The target is N-acetylglutamate synthase from Actinomycetes.

Target sequence: MINYDGRRFRNPADDDGVIARYHQRGDLVWAYFAGGPVRRGAATGVCERDGVLRLAYTMVLADGAVIAGHTRTTPEHTEHGVLRLREEWERYGSDSATGVSYLEEVR

Starting nanobody, numbered sequentially along the chain: EVQLVESGGGVVQPGGSLRLSCAASGFTLSSYSMYWYRQAAGIERELIASISSNGYIQYADSVKGRFTISRDNSENTMYLQMNSLRAEDTGLYYCVKAKGRRSTPLFYGGKGHWGQGTLVTVSS

Computed backbone of the complex, before any changes:
Amino acid sequence: MINYDGRRFRNPADDDGVIARYHQRGDLVWAYFAGGPVRRGAATGVCERDGVLRLAYTMVLADGAVIAGHTRTTPEHTEHGVLRLREEWERYGSDSATGVSYLEEVR
Amino acid sequence: EVQLVESGGGVVQPGGSLRLSCAASGFTLSSYSMYWYRQAAGIERELIASISSNGYIQYADSVKGRFTISRDNSENTMYLQMNSLRAEDTGLYYCVKAKGRRSTPLFYGGKGHWGQGTLVTVSS
């Protein structure tokens, strides 16, 4: 089982410097993130077998938009042991959309 | 004035190819993260390809290996080459500019300026 506690992640396609810091206690996982266009964000959810996460998230953007959604996050290992997260996300509300994005661990 | 104009959509048979274009004006395309979204009738918009300002490219699993995003900075234009098209690729394809010069946050992309869309129909 992958332990997410204290680990930091960023989207390598994102040059805004948004860093997410994850925390874990048992199967409970939560994260905080901010930077670039994100004033503050948070996620909460559970870690399943093999490290798969099911998270709900919220964030407030610099322009005041309030965003909510959820993800199913699948951990992947790179050649050098760096943890990469494949996030299948769905954003709720008037600007709803789905997509896939990737995070890589920051050391 | 930011303007995004998609073109290149049309009707094509399964297995065929199309090349979509997104002509940008009012900003330098290479300075922003850019996205392709698609929307089939009755379904939420789906992010299918992105190219960041630093050149990072990502694809949805549904199109990986078949679609290629690229840009031509001298023409201020982004492209989507679509090969091996399938019926499920039918939809309205949108070009999207990231809101700021920097890319969108970790859990979500595609909030920004949207083009009008170009229709792709894959049918036999």

All structures and binding effects described here are predicted by computation, and none has been measured.

## Design 1: P105F

P105, in the binder's CDR3 loop, rests against target V38. With the mutation P105F, the design performs about as well in silico as the starting nanobody, which remains the incumbent. The phenylalanine lies against target V18 instead, apparently trading one hydrophobic contact for another of similar value.

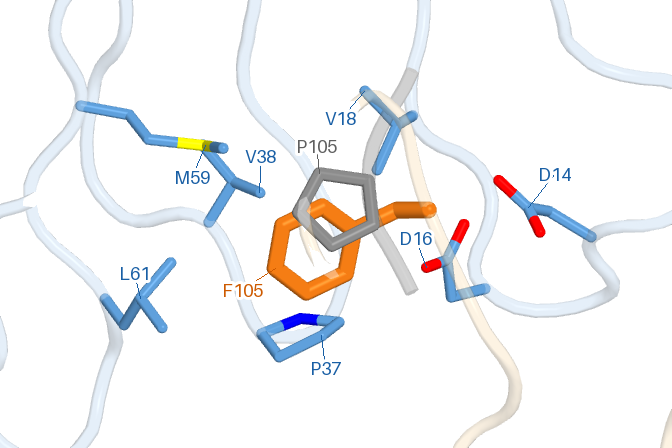
P105F near target D14, V18 and V38, with the old side chain in gray, the new one in orange and target residues in blue. In every panel, a dashed line is a polar contact in that particular model; some don't hold up in repeat predictions, and the text doesn't count them.

## Design 2: R102Y

R102Y replaces a CDR3 arginine that lies against target D16, forms a salt bridge with it and hydrogen-bonds to its backbone. The design underperforms the incumbent in silico and is set aside. No reliable pose emerges, but a likely cause is that neutral tyrosine cannot complement the aspartate's negative charge.

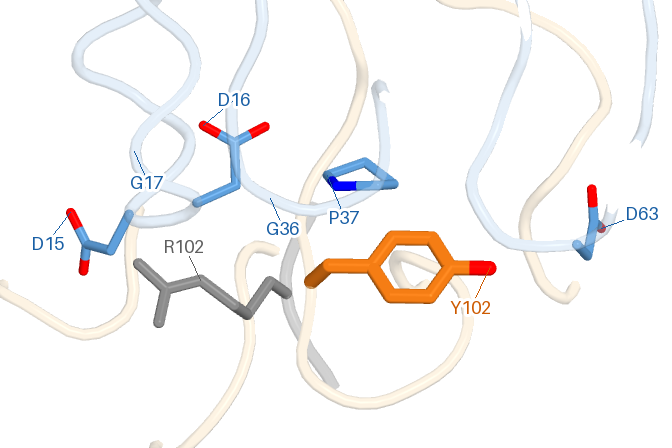
R102Y beside target D15, D16 and G36.

## Design 3: S103P

S103 of CDR3, which touches target D14 and hydrogen-bonds to it, becomes proline. In silico, the variant underperforms the incumbent and is dropped. Its placement on the target is uncertain. Proline has no hydrogen-bond donor and restricts the backbone, and either property could disturb the fit at D14.

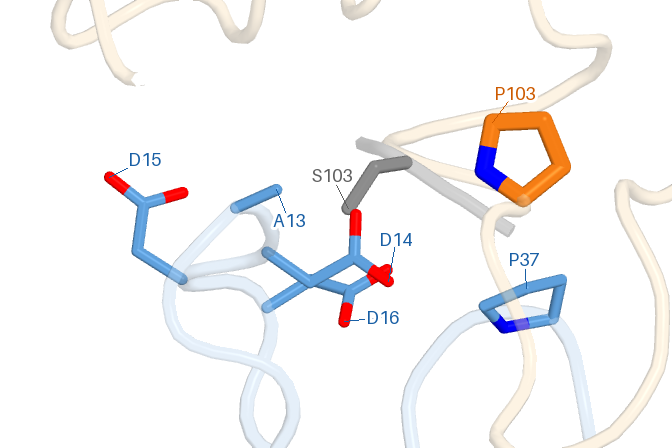
S103P with target A13, D14 and D15.

## Design 4: S103R and K111W

Two CDR3 residues change together: S103, hydrogen-bonded to target D14, becomes arginine, and K111, salt-bridged to target D95, becomes tryptophan. The pair underperforms in silico and is not kept. The complex cannot be modelled with confidence. Crowding near D14 and loss of the charge opposite D95 are both plausible, but their effects cannot be separated.

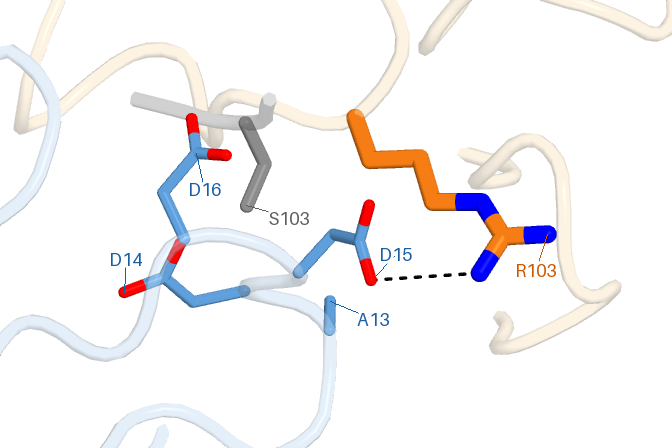
S103R alongside target A13, D14, D15 and D16.

## Design 5: N54F

N54F puts an aromatic ring at a CDR2 position that only grazes target P12, A13 and D15. This design underperforms the incumbent by a wide margin in silico and is discarded. With no dependable pose, the cause is uncertain, although a bulky nonpolar group may be poorly suited to this acidic target loop.

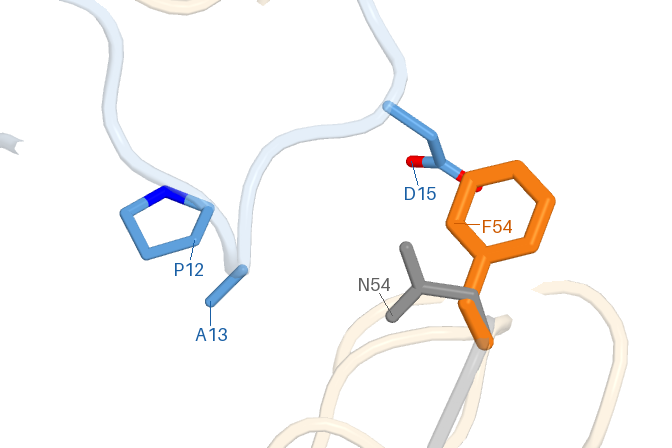
N54F laid onto the earlier design's pose, near target P12, A13 and D15.

## Design 6: Y108G

Y108G removes a CDR3 side chain that sits against target M59 and R91. The design outperforms the starting nanobody in silico and becomes the incumbent.

G108 hydrogen-bonds to target R91 through its backbone. Elsewhere, binder Y37 gains contact with target A97, binder T104 with target V38, and binder P105 with target N11, while binder S52 loses contact with target A13. Glycine's small size and flexibility probably let the loop settle more closely, repaying the lost ring contacts.

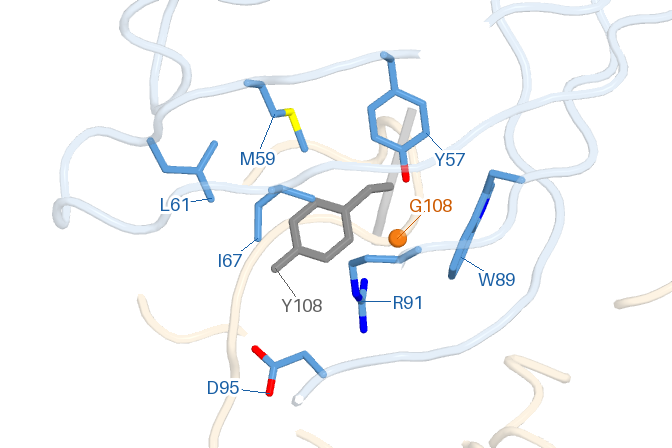
Y108G among target M59, L61, W89 and R91.

## Design 7: L106F

In the new incumbent, L106 of CDR3 occupies a hydrophobic patch formed by target V18, F33 and L103. Mutated to phenylalanine, it gives a design that strongly underperforms in silico, so leucine stays. No pose is predicted reliably. The ring suits the patch chemically, which suggests that the present loop, with proline at 105, cannot accommodate its shape.

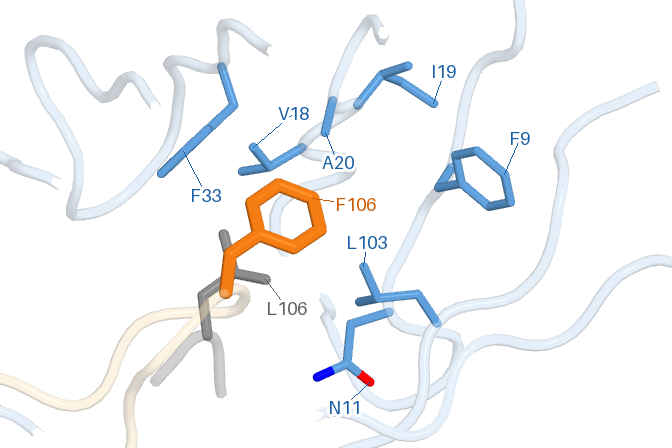
L106F with target V18, A20, F33 and L103.

## Design 8: P105F

P105F is now made alongside G108, in a loop where the proline touches target N11 and D14. The variant outperforms the incumbent in silico and replaces it, carrying both mutations forward.

F105 contacts target A13 and makes a backbone hydrogen bond to target D14, and binder R102 regains a salt bridge with target D16. Replacing proline frees a backbone NH, which may account for the new bond. The same mutation is neutral in design 1, so its benefit appears to depend on G108.

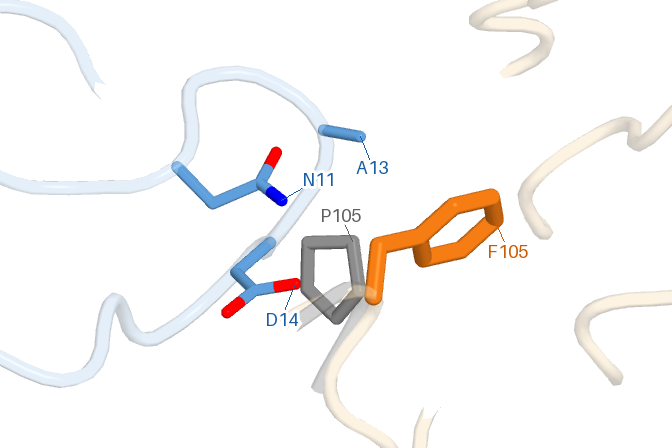
P105F next to target N11, A13 and D14.

## Design 9: T104S

T104 of CDR3 hydrogen-bonds to target D14 and nestles against target P37 and V38. T104S keeps its hydroxyl and removes its methyl group. The result underperforms in silico, leaving the incumbent unchanged. Serine retains the D14 bond and the P37 contact but no longer reaches V38, suggesting that the methyl supplies useful hydrophobic packing.

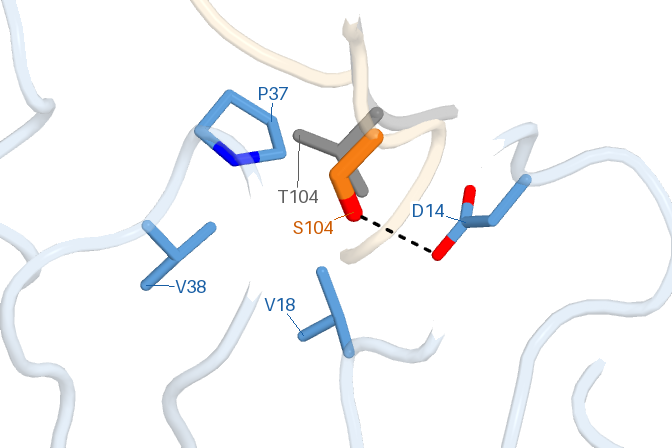
T104S near target D14, P37 and V38.

## Design 10: F105W

F105W enlarges the binder ring that touches target A13, at a position whose backbone bonds to target D14. It underperforms the incumbent in silico and is not adopted.

W105 keeps the backbone bond but loses the A13 contact. Binder F107 also parts from target W89, and binder G109 loses its backbone bond to target R91. The indole may be large enough to displace the neighbouring stretch of loop.

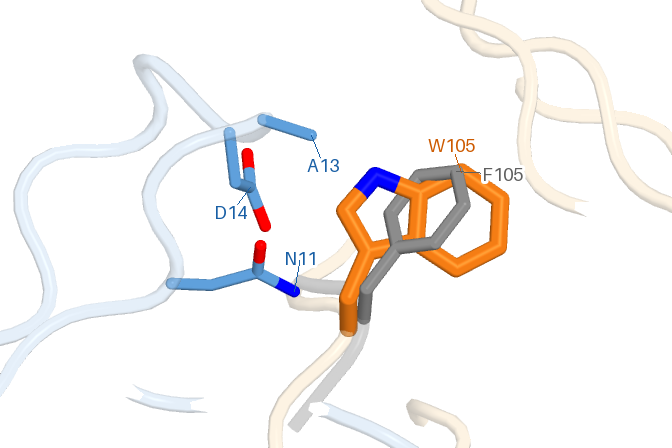
F105W beside target N11, A13 and D14.

## Design 11: F105Y and L106F

Adjacent CDR3 residues change together. F105, which contacts target A13 and D14, becomes tyrosine, and L106, seated on target V18, F33 and L103, becomes phenylalanine. The combination outperforms the incumbent in silico, and both mutations are carried forward with G108.

Y105 preserves the earlier contacts and adds a backbone hydrogen bond to target N11. F106 covers the leucine's patch and extends to target R10, N11 and A20. Binder G112 gains a backbone bond to target D95, although binder S53 loses its bond to target D15 and binder F107 leaves target M59 and W89.

Fuller coverage of the patch may explain the gain, but neither mutation is tested alone in this background. The contrast with design 7 suggests that F106 is accommodated once position 105 is no longer proline.

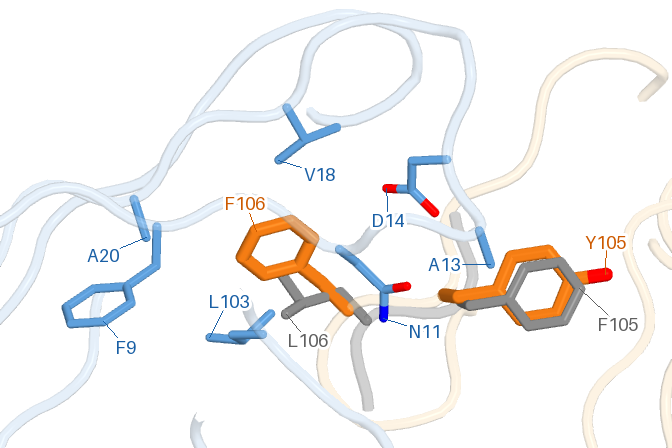
F105Y and L106F among target N11, D14, V18, A20 and L103.

## Design 12: F107L

F107L substitutes a smaller aliphatic group for the CDR3 ring that lies against target F33, Y57, T71 and E87. In silico, the design underperforms the incumbent by a large margin and is rejected.

L107 still touches F33, Y57 and E87 and adds a backbone bond to Y57, but it misses T71. Binder T104 loses target V38, and binder Y105 loses its bond to target N11 and its contact with A13. The ring probably both fills this partly aromatic site and positions the preceding residues.

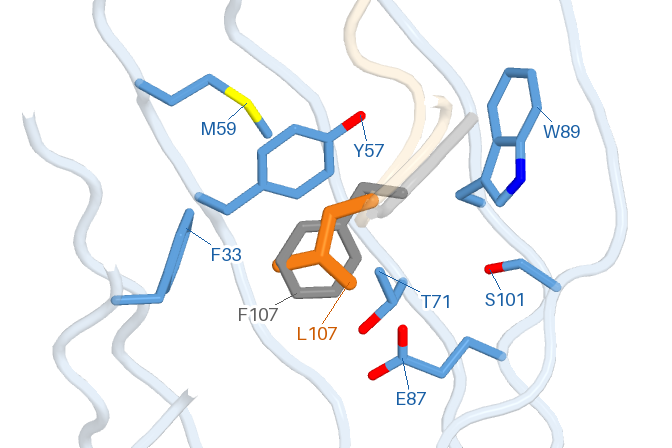
F107L with target F33, Y57, T71 and E87.

## Design 13: Y105F and G108Y

Binder Y105, which touches target A13 and bonds through its backbone to N11 and D14, returns to phenylalanine. Binder G108, whose backbone bonds to target R91, returns to tyrosine. The double mutation greatly underperforms in silico, and the incumbent stands. No trustworthy pose is available. Renewed bulk at 108 would be consistent with design 6 as a cause, but the loss cannot be assigned to either mutation alone.

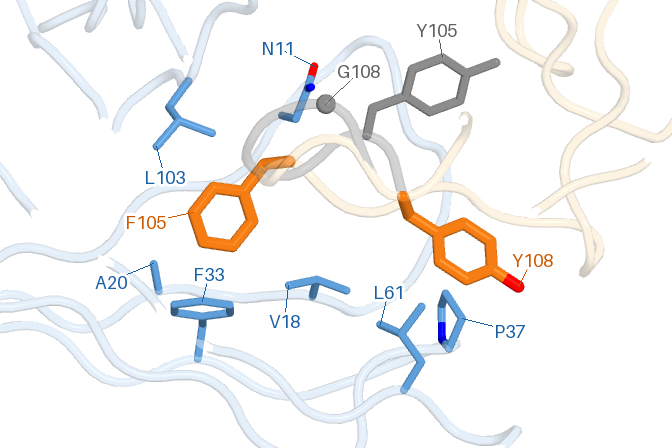
Y105F and G108Y with target N11, V18, F33 and L61.

## Design 14: Y105L

Y105L removes the binder ring beside target A13, at the residue whose backbone bonds to target N11 and D14. The design is roughly level with the incumbent in silico, so tyrosine is retained.

L105 makes backbone bonds to target D14 and S101. Nearby, binder S53 replaces N54 as a hydrogen-bond partner of target D15, binder Q58 and F107 reach target A13 and A43 respectively, and binder T104 loses target V38. These exchanges seem to balance, implying that position 105 need not be aromatic.

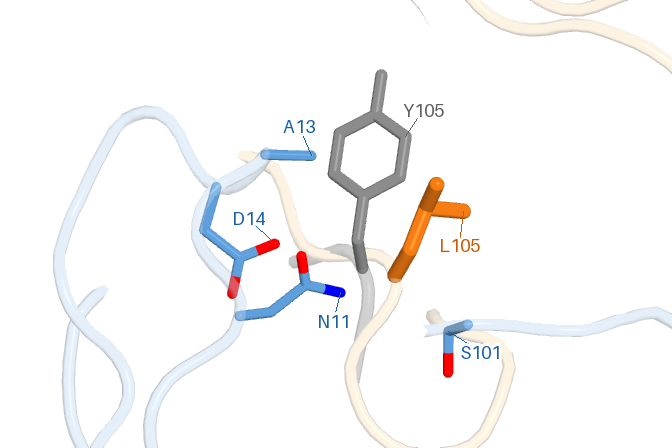
Y105L near target N11, A13, D14 and S101.

## Design 15: G110F

G110 of CDR3 has only glancing contact with target L61, I67, R91 and D95, and G110F gives it a large hydrophobic side chain. The variant underperforms heavily in silico and is dropped.

F110 makes a backbone bond to R91, but its ring gains no clear packing. Binder T104, Y105 and K111 find new partners in target V18, S101 and A65, while binder L47, T104 and Y105 lose interactions with target W89, V38 and N11, respectively. The added bulk appears to shift the interface without filling a cavity.

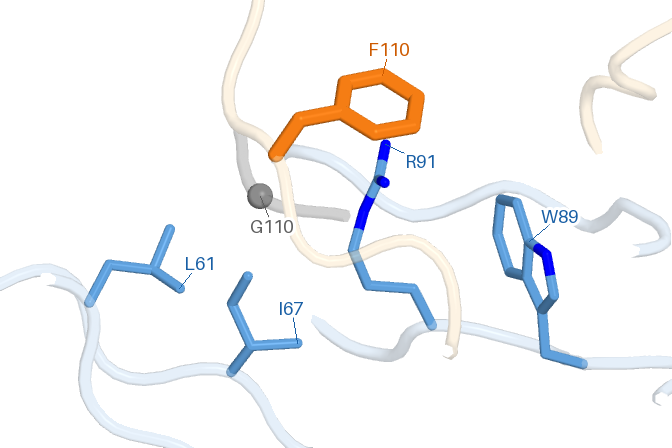
G110F among target L61, I67, W89 and R91.

## Design 16: T104S

T104S recurs, now beside binder Y105 and F106, with the threonine still bonded to target D14 and touching P37 and V38. It underperforms the incumbent sharply in silico, and threonine stays.

Serine again keeps D14 and P37 but loses V38. Binder G112 also loses its backbone bond to target D95, which binder R45 now touches. The repeated loss of V38 supports a packing role for the methyl group.

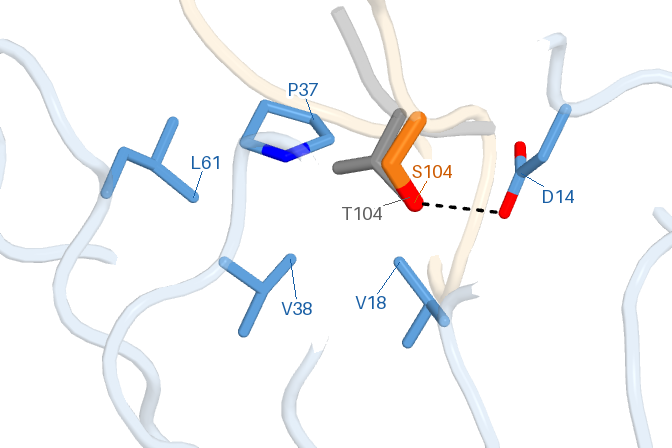
T104S beside target D14, V18, P37 and V38.

## Design 17: G109E and K111W

In CDR3, G109 lightly brushes target M59, I67 and R91, while K111 lies against target I67 and D95. Mutating them to glutamate and tryptophan, respectively, yields a design that underperforms by a wide margin in silico and is not retained.

E109 bonds to R91 through its backbone but forms no salt bridge, and W111 rests on target R91, D95 and A97. Framework residues E44 and R45 rearrange their contacts, and binder T104 loses target P37. Either larger side chain could distort the loop. K111W also appears in design 4, but never alone.

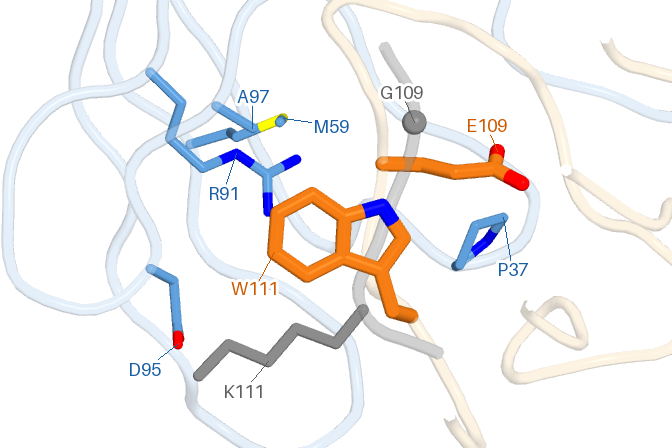
G109E and K111W near target M59, R91, D95 and A97, with the old binder laid onto the new pose.

## Design 18: R102G

R102G deletes the CDR3 side chain that touches target D16 and G36 and forms a salt bridge with D16. The mutant underperforms in silico, and the incumbent is kept.

G102 scarcely reaches D16. Binder S52 and S53 regain interactions with target A13 and D15, while framework E44 and R45 lose some of theirs with target S94, S96 and A97. Together with design 2, this points to the value of a positive charge opposite D16.

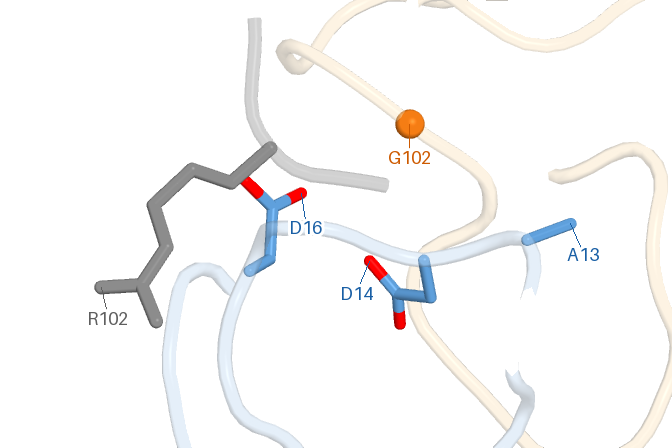
R102G near target A13, D14 and D16, with the old binder laid onto the new pose.

## The final design and what the predictions favor

The best design overall is design 11, which differs from the starting nanobody by P105Y, L106F and Y108G. It far outperforms the start in silico, and its interface is predicted with moderate confidence.

Final sequence: EVQLVESGGGVVQPGGSLRLSCAASGFTLSSYSMYWYRQAAGIERELIASISSNGYIQYADSVKGRFTISRDNSENTMYLQMNSLRAEDTGLYYCVKAKGRRSTYFFGGGKGHWGQGTLVTVSS

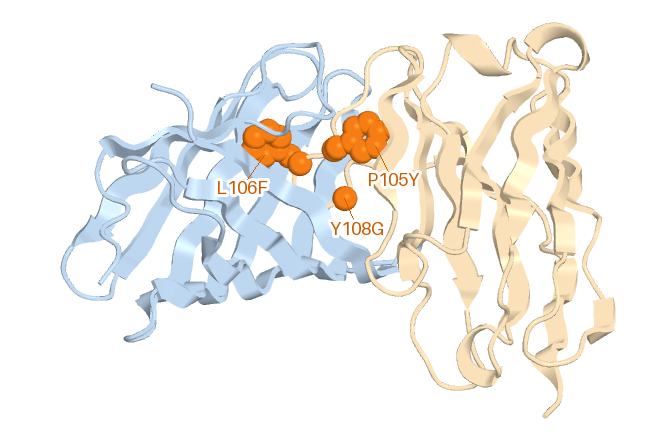
The final complex, with the target in pale blue, the binder in pale orange and the side chains that differ from the start as orange spheres.

The predictions favor a CDR3 with a hydrophobic centre and polar flanks. Binder F106 covers target V18, A20, F33 and L103, and binder F107 lies against target F33, Y57, T71 and E87. Ahead of them, arginine at 102 complements target D16, and threonine at 104 offers a hydroxyl to target D14 and packing to V38.

The shape of the loop appears to matter as well. Glycine is favored over tyrosine at binder position 108. With it in place, position 105 favors a residue whose backbone can bond to target D14: phenylalanine serves beside L106, and tyrosine or leucine beside F106.

Other modelled contacts come from binder N54 and Y56 on the target loop from P12 to D15, binder K111 beside target D95, and the framework, where R45 and L47 pair with the backbone of target T98 and D61 forms a salt bridge with target R86. Of these, only N54 is mutated on its own.

The predictions disfavor removing the charge at binder position 102, trimming T104 or F107, and introducing proline at 103, tryptophan at 105 or phenylalanine at 54 or 110. Both combinations containing K111W are also disfavored, as is F106 next to P105, so a side chain is best judged together with the loop that presents it.